# A nanobody against a Kangiella Roadblock/LAMTOR2 domain protein

The target, a Roadblock/LAMTOR2 domain-containing protein from Kangiella: MNKQHLENTFDVFINKYFDLEMISLCTADGFGILHKSKGKSDVELDRLSAITSSLVSLGDASSNQVIGGALNSTIVETDNGNLLIKKITMADKPLVLSIVTSKKMLLGEANYLIGQCEKRLSASF

The starting binder, a 126-residue nanobody: DVQLVESGGGLVQAGGSLRLSCAASGFTISNSATYWGRQAPGKGREWVSGIVGAAAFTAYASSVKGRFTISRDNAKNTLYLQMNNLKPEDTALYYCVKPRSPFASLWGELDENDYWGQGTQVTVSS

This is the structural model for those sequences.
Amino acid sequence: MNKQHLENTFDVFINKYFDLEMISLCTADGFGILHKSKGKSDVELDRLSAITSSLVSLGDASSNQVIGGALNSTIVETDNGNLLIKKITMADKPLVLSIVTSKKMLLGEANYLIGQCEKRLSASF
Amino acid sequence: DVQLVESGGGLVQAGGSLRLSCAASGFTISNSATYWGRQAPGKGREWVSGIVGAAAFTAYASSVKGRFTISRDNAKNTLYLQMNNLKPEDTALYYCVKPRSPFASLWGELDENDYWGQGTQVTVSS
Repeated sequence: MNKQHLENTFDVFINKYFDLEMISLCTADGFGILHKSKGKSDVELDRLSAITSSLVSLGDASSNQVIGGALNSTIVETDNGNLLIKKITMADKPLVLSIVTSKKMLLGEANYLIGQCEKRLSASF
Repeated sequence: DVQLVESGGGLVQAGGSLRLSCAASGFTISNSATYWGRQAPGKGREWVSGIVGAAAFTAYASSVKGRFTISRDNAKNTLYLQMNNLKPEDTALYYCVKPRSPFASLWGELDENDYWGQGTQVTVSS
């Protein structure tokens, strides 16, 4: 895993998109890898990783028991912004990529953006 | 109670190899974060390598990348550090470290309040 390439990738996205407030990458079981936010962030990486792991676990349970498919992503839409969580695989290992956007970014744009971030991250693995 | 017991240190010539072991108890190594740290004479503690989570994600300090390999044996609840191409600057007391946070990061920083073993001495002669 190339830490510098990960950091550069997150910096490019954070600086390019005004409405992208945070990018985070963690293991599927909640251990943090990299976290970048715009400006000062009050969100601790450990707490974000724990929340993300819980949402993925509940989403997986819902997907398997109710729908019959594997979870791809989870979206938390709020009055103040969106949290998008996407299960990804890099070098055959499961990871979770998350972004936080302002409410000014449409969900379609946010979903496209997290996909572009995933695509560019593959070079770090 | 969390306990960490390092072994496998010793005196080795530059270019040589050593394998350190850390027997862990009080937690399950296979679903945790664990680090190797070291302290050279007269210097602060340095994070060397980490392994996290069930998928065993690994990371290394730039000074050891390509020479050191972190691994674990889940059946023995034991962490390892394979050290190859040893250099005199690798001389240090090596520690096994368990972060107190259940969601510690892969690129961890060593905290004096984490769980630490007693350490094992590695001395590399020129």

The site comprised the target's N-terminus, a stretch of strand and loop from T27 to I33, the region from E44 to A50, mostly helical, and a strand carrying K93, P94 and L95. The nanobody reached it with all three complementarity-determining regions (CDRs). Residues are numbered sequentially along each chain, without an antibody numbering scheme.

All structures and outcomes here were computed from models of the interface, and none was measured. Each mutant was made from the best design so far, called the template, and compared with it.

## The D46 helix and the CDR2 turn

The swap F103I, in CDR3, left predicted binding essentially unchanged. The phenylalanine had rested on target G30 and A50, whereas isoleucine rested on D46 and A50. A branched hydrophobic side chain apparently served about as well as a ring against this helix. The template kept F103.

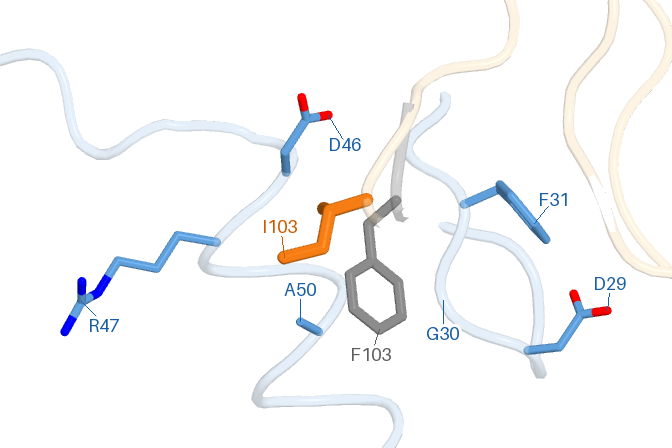
The F103I swap near target G30, D46 and A50, with the old side chain in gray, the new one in orange and target residues in blue. Here and below, any dashes link polar atoms that lie close in one sampled model; a bond that most other predictions lack is treated as absent in the text.

With G53N in CDR2, the modelled interface deteriorated sharply. The glycine had only grazed target D29 and F31, and the mutant could not be placed on the target with confidence. Glycine needs little room and allows backbone angles that other residues resist, and either property may have mattered.

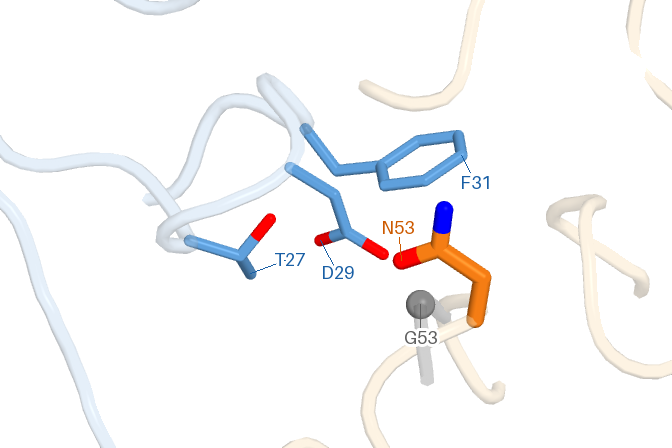
G53N laid onto the template's pose, beside target T27, D29 and F31.

S101R, in CDR3, gave a better predicted binder. Serine had made a hydrogen bond to target D46, and arginine replaced it with a salt bridge. A long, positively charged side chain suits an exposed carboxylate, adding electrostatic attraction to hydrogen bonding. This mutant became the template.

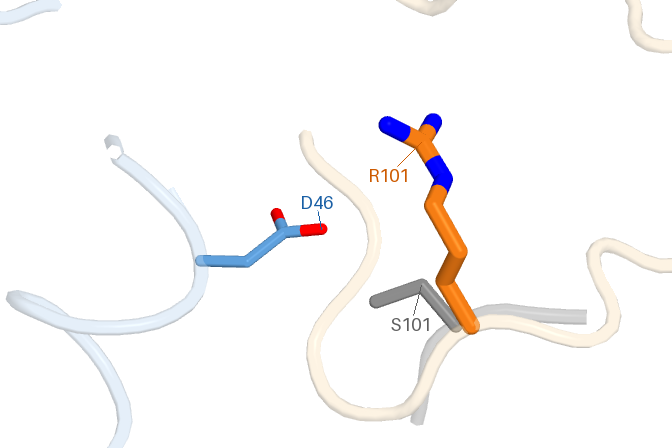
S101R opposite target D46.

## The L95 patch and target F31

The CDR2 mutant F57Y was predicted to bind worse. Phenylalanine had packed against target M1, T27, K93 and L95. Tyrosine kept the last three, added P94 and hydrogen-bonded to its backbone, but lost M1, which binder W107 now touched. The new bond evidently did not compensate, perhaps because accommodating the hydroxyl shifted a well-seated ring.

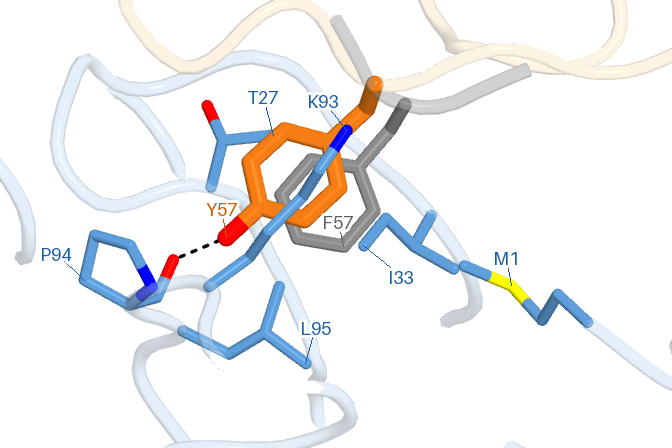
F57Y among target M1, T27, K93, P94 and L95.

Predicted binding was also reduced by A33S in CDR1. Alanine and serine both lay against target F31, so the contacts alone did not explain the loss. A hydroxyl may simply have been a poorer neighbor for the aromatic ring than a plain methyl group.

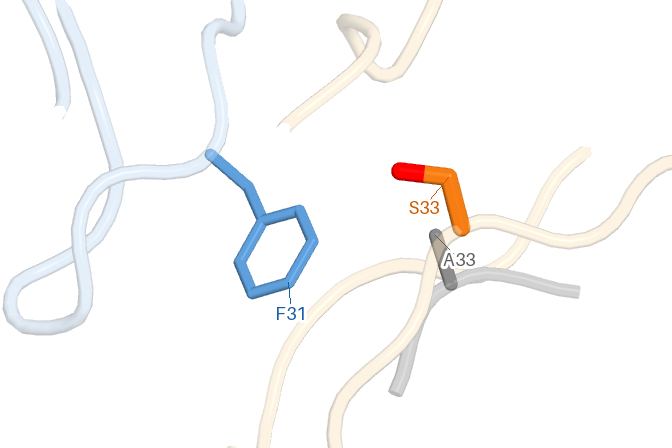
A33S against target F31.

F57Q made a much poorer predicted binder. Glutamine still reached target M1 and K93 but no longer T27 or L95. Nearby, binder L106 lost M1, while W107 picked up M1 and L6. Together with the tyrosine result, this suggested that the patch preferred a wholly nonpolar ring, and F57 stayed.

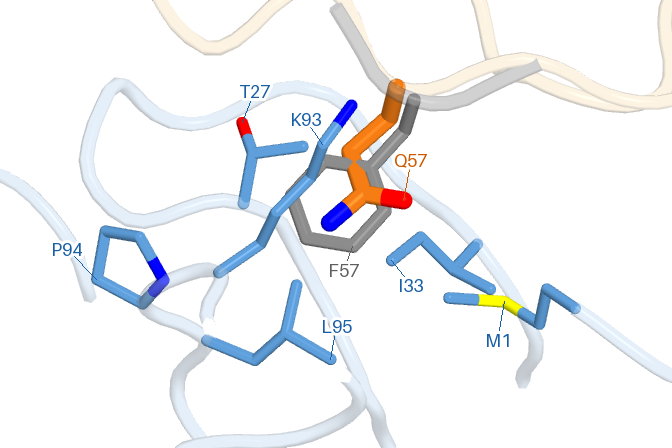
F57Q with target M1, T27, K93 and L95.

## The target's N-terminus and the rim of the site

The CDR3 swap W107F greatly reduced predicted binding. Tryptophan had packed on target K3 and I33, and with phenylalanine no reliable complex emerged. Aromatic character alone seemed insufficient: the larger indole may have been needed to cover both the isoleucine and the hydrocarbon stem of the lysine.

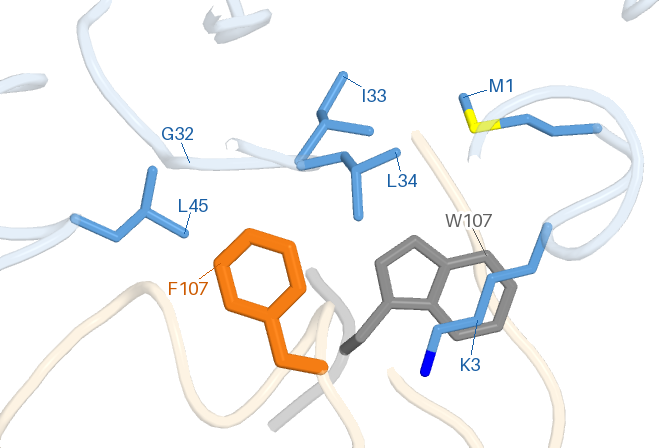
W107F laid onto the template's pose, near target M1, K3 and I33.

The modelled interface deteriorated with N31I in CDR1. Both the asparagine and the isoleucine merely brushed target F31. The added hydrophobic surface found nothing more to pack on, and the contacts offered no clear cause for the decline.

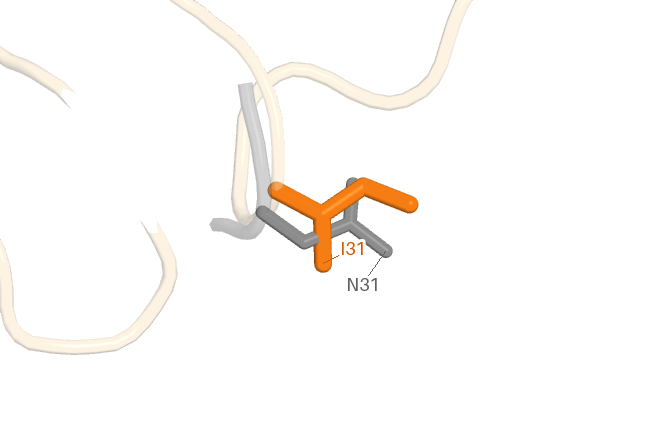
N31I, with no target residue close enough to be drawn.

T58S, in CDR2, was likewise predicted to bind worse. Neither residue made a lasting contact with the target. Any effect was presumably indirect, possibly because the branched threonine helped hold the backbone beside binder F57.

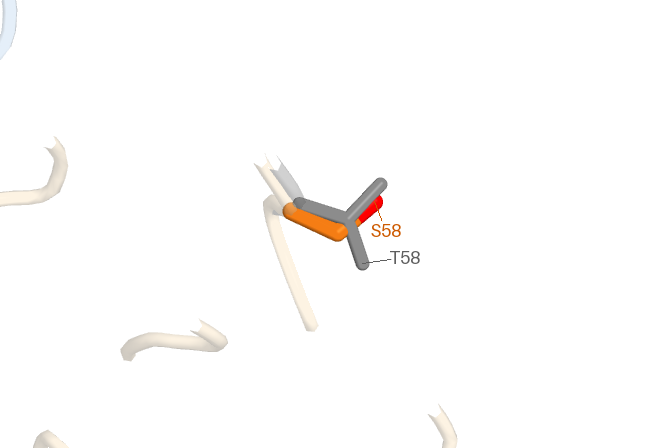
T58S, with no target residue within drawing range.

A mutant combining N31W, F57L and F103L was a far poorer predicted binder. It had no dependable binding pose, so its contacts could not be read. It had exchanged the rings facing target L95 and A50 for leucines and put a bulky residue at the edge of target F31. The sensitivity of binder position 57 made F57L a suspect, but no single swap could be blamed.

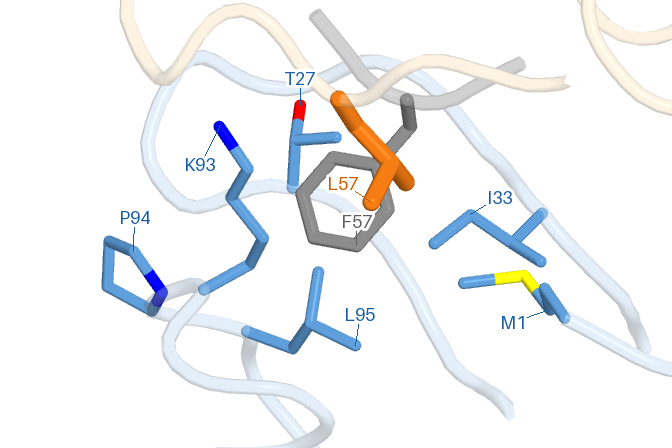
The F57L swap of this mutant, with target M1, T27, K93 and L95.

When V52H, T58V and S105H were made together, predicted binding dropped steeply. Binder V52 had packed on target F31 and S105 on G32, while T58 had no steady partner. The position of this mutant on the target was too uncertain to interpret. The histidines could have crowded places where smaller residues had fitted, though their effects were not separated from that of T58V.

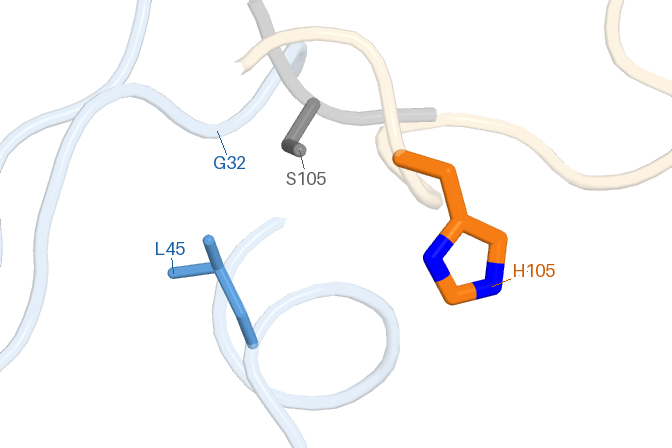
S105H laid onto the template's pose, beside target G32 and L45.

P102N, in CDR3, made no appreciable difference to predicted binding. Neither proline nor asparagine engaged the target steadily. Binder F103 gained packing on target D46, and A104 a backbone-to-backbone hydrogen bond with target G32, but these adjustments brought no net advantage. The template still carried only S101R.

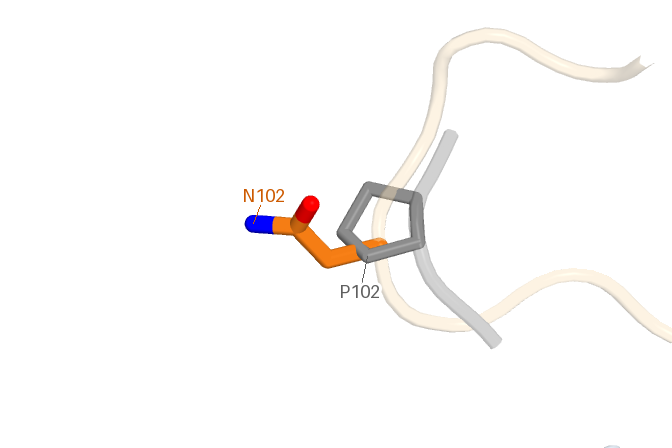
P102N, with no target residue near enough to appear.

## CDR2 at K93 and CDR3 at L45

The modelled interface improved with A55W in CDR2. Alanine had touched target K93 and hydrogen-bonded to it through its own backbone. Tryptophan preserved that bond and spread across A28, D29, K93 and P94, while binder A104 gained the backbone bond to target G32. A broad indole is well suited to lying on proline, alanine and a lysine stem, and this wider coverage probably explained the gain. The swap was carried forward.

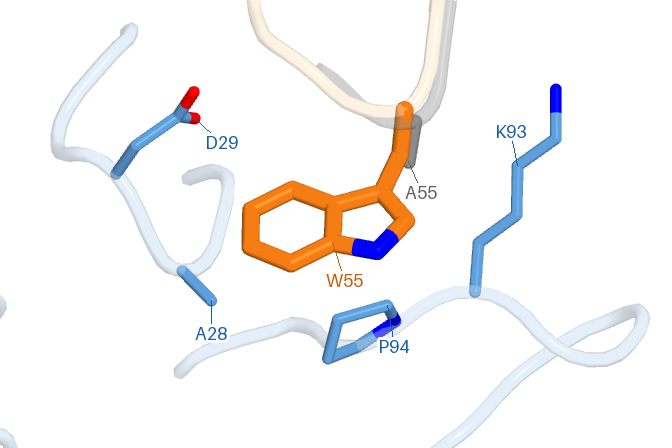
A55W with target A28, D29, K93 and P94.

The combination of S32V, G53L and F57Y was predicted to bind much worse. Binder S32 and G53 had both lain at the fringe of target F31, and F57 on the L95 patch. No trustworthy arrangement of the complex was found. F57Y had already been unfavorable alone, as had another replacement of G53, so the result said little about S32V.

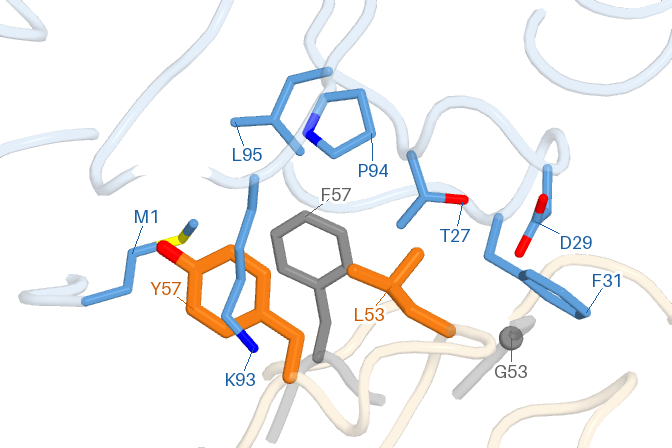
F57Y and G53L near target T27, D29, F31, K93 and L95.

Predicted binding was improved by I29L, A54K and S105N together. Binder position 29 had no steady target contact before or after. K54 kept the backbone hydrogen bond that alanine had made to target D29, with no salt bridge evident despite the opposite charges.

The clearest change was at binder position 105. Serine had by then only skimmed target G32 and L45, whereas asparagine packed on G32, L45 and D46 and hydrogen-bonded to the backbone of D46. Elsewhere, binder A56 lost its backbone bond to target K93. The longer reach of the amide was a plausible source of the gain, but it was not tested alone, and all three swaps entered the template.

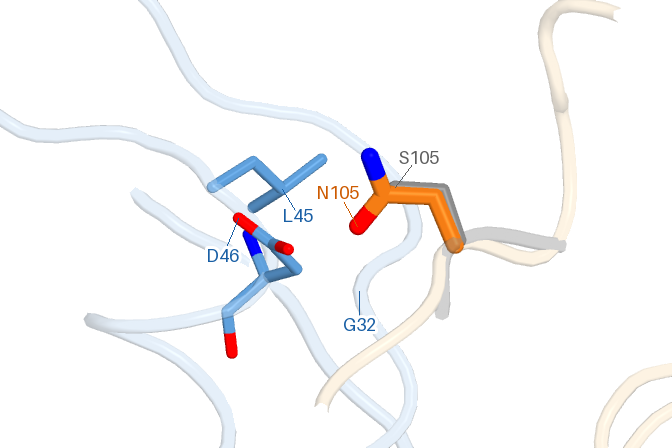
S105N among target G32, L45 and D46.

## Around F31, G32 and the acidic residues

A33L, R101Y and A104D together caused a large deterioration of the modelled interface. Leucine at binder position 33 scarcely met target F31, on which alanine had packed. R101 had been forming salt bridges with both target E44 and D46, and tyrosine found no steady partner. D104 lost the backbone bond to target G32 and brought a negative charge near D46.

Binder F103 also lost target A50 and N105 lost its hold on D46, although A56 regained its bond to K93. Removing a positive charge and adding a negative one beside an acidic surface probably contributed, but the swaps could not be judged individually.

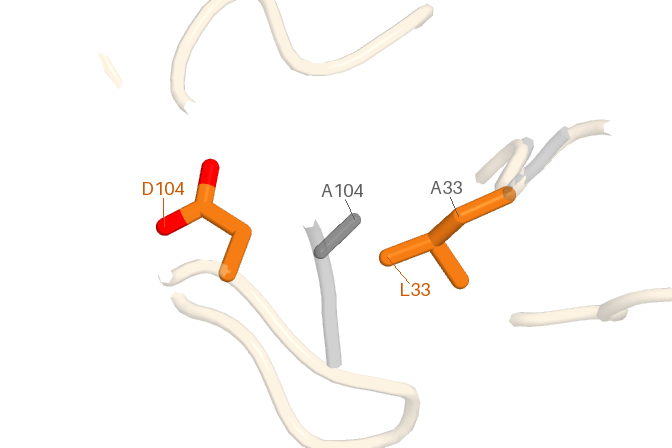
A104D and A33L, with the old binder laid onto the new pose and no target residue close enough to be drawn.

G53P produced a markedly poorer predicted binder. Proline packed on target F31, which glycine had hardly touched, and binder F103 and W107 gained contacts with target F31 and L6, respectively. However, binder F103 and N105 stopped packing on target D46, and A104 lost its bond to G32. A new contact in CDR2 thus came with a disturbed CDR3. As with asparagine and leucine here, a need for glycine's small size or flexibility would fit the result.

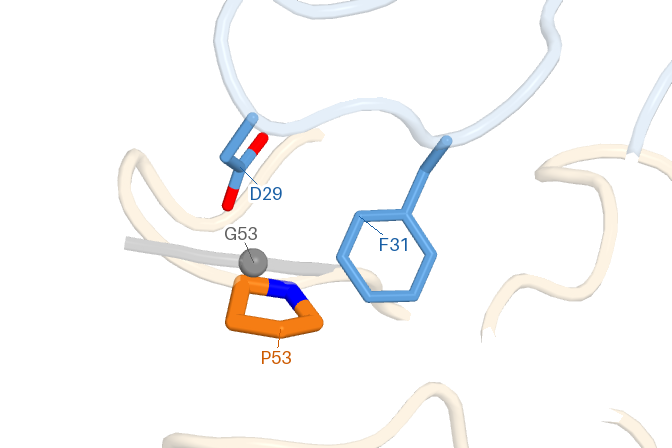
G53P beside target D29 and F31.

With A33K, predicted binding was strongly reduced. Lysine gave up alanine's packing on target F31 and instead hydrogen-bonded to the backbone of G32. Binder A104 lost its own bond to G32, W55 lost its packing on K93, and framework residue K65 lost a bond to the backbone of target M1. Binder N105 shifted toward target L34 and H35, and A56 bonded to K93 again. Taken with the serine and leucine mutants, this suggested that position 33 needed to be both small and nonpolar.

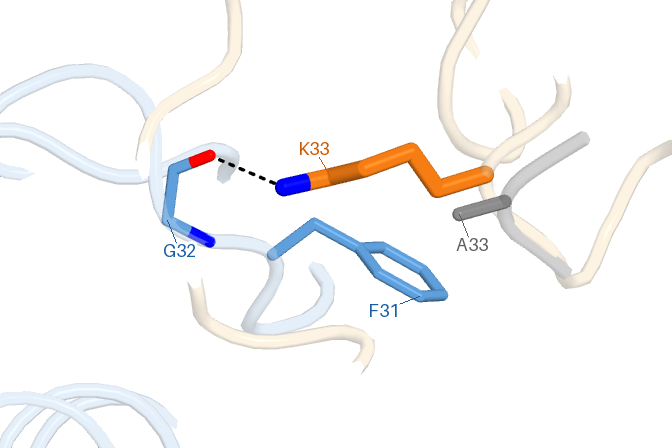
A33K near target F31 and G32.

## The whole interface

The best design overall was the last template, carrying I29L, A54K, A55W, S101R and S105N. It was predicted to bind far better than the starting nanobody, and its interface was modelled with confidence.

Its sequence: DVQLVESGGGLVQAGGSLRLSCAASGFTLSNSATYWGRQAPGKGREWVSGIVGKWAFTAYASSVKGRFTISRDNAKNTLYLQMNNLKPEDTALYYCVKPRRPFANLWGELDENDYWGQGTQVTVSS

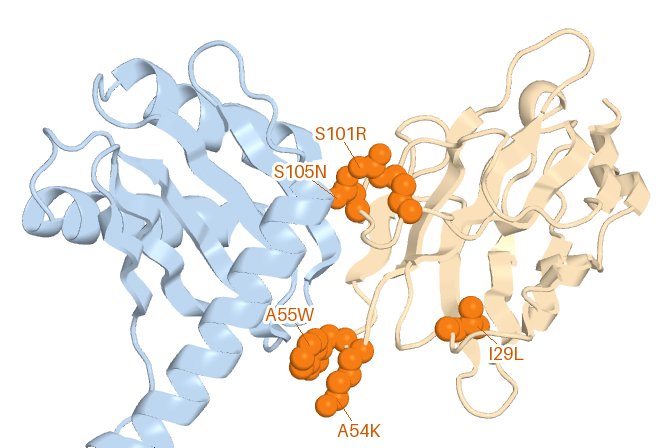
The final complex, with the target in pale blue, the binder in pale orange and the side chains that differ from the start as orange spheres.

## What the target wants from a binder

The predictions favored large aromatic side chains at three binder positions: tryptophan at 55 over target A28, D29, K93 and P94, phenylalanine at 57 against M1, T27, K93 and L95, and tryptophan at 107 on K3 and I33. Position 103 was more permissive, accepting phenylalanine or isoleucine against target A50.

At the target's acidic E44 and D46, they favored a long positive side chain, arginine at binder position 101. Asparagine at 105 fitted alongside, though it was supported only as part of a combination. Backbone hydrogen bonds completed the interface, from binder A104 and L106 to target G32, from K54 to D29 and from W55 to K93.

Around target F31, the models favored a close, compact surface of binder A33, V52 and G53. They argued against replacing G53, adding polarity or bulk at 33, putting polar groups at 57 or shrinking the ring at 107, and less directly against negative charge near target D46. Even N31 and T58, with little or no target contact, were better left in place. An added hydrogen bond or packing contact was no guarantee of better predicted binding when it displaced contacts already there.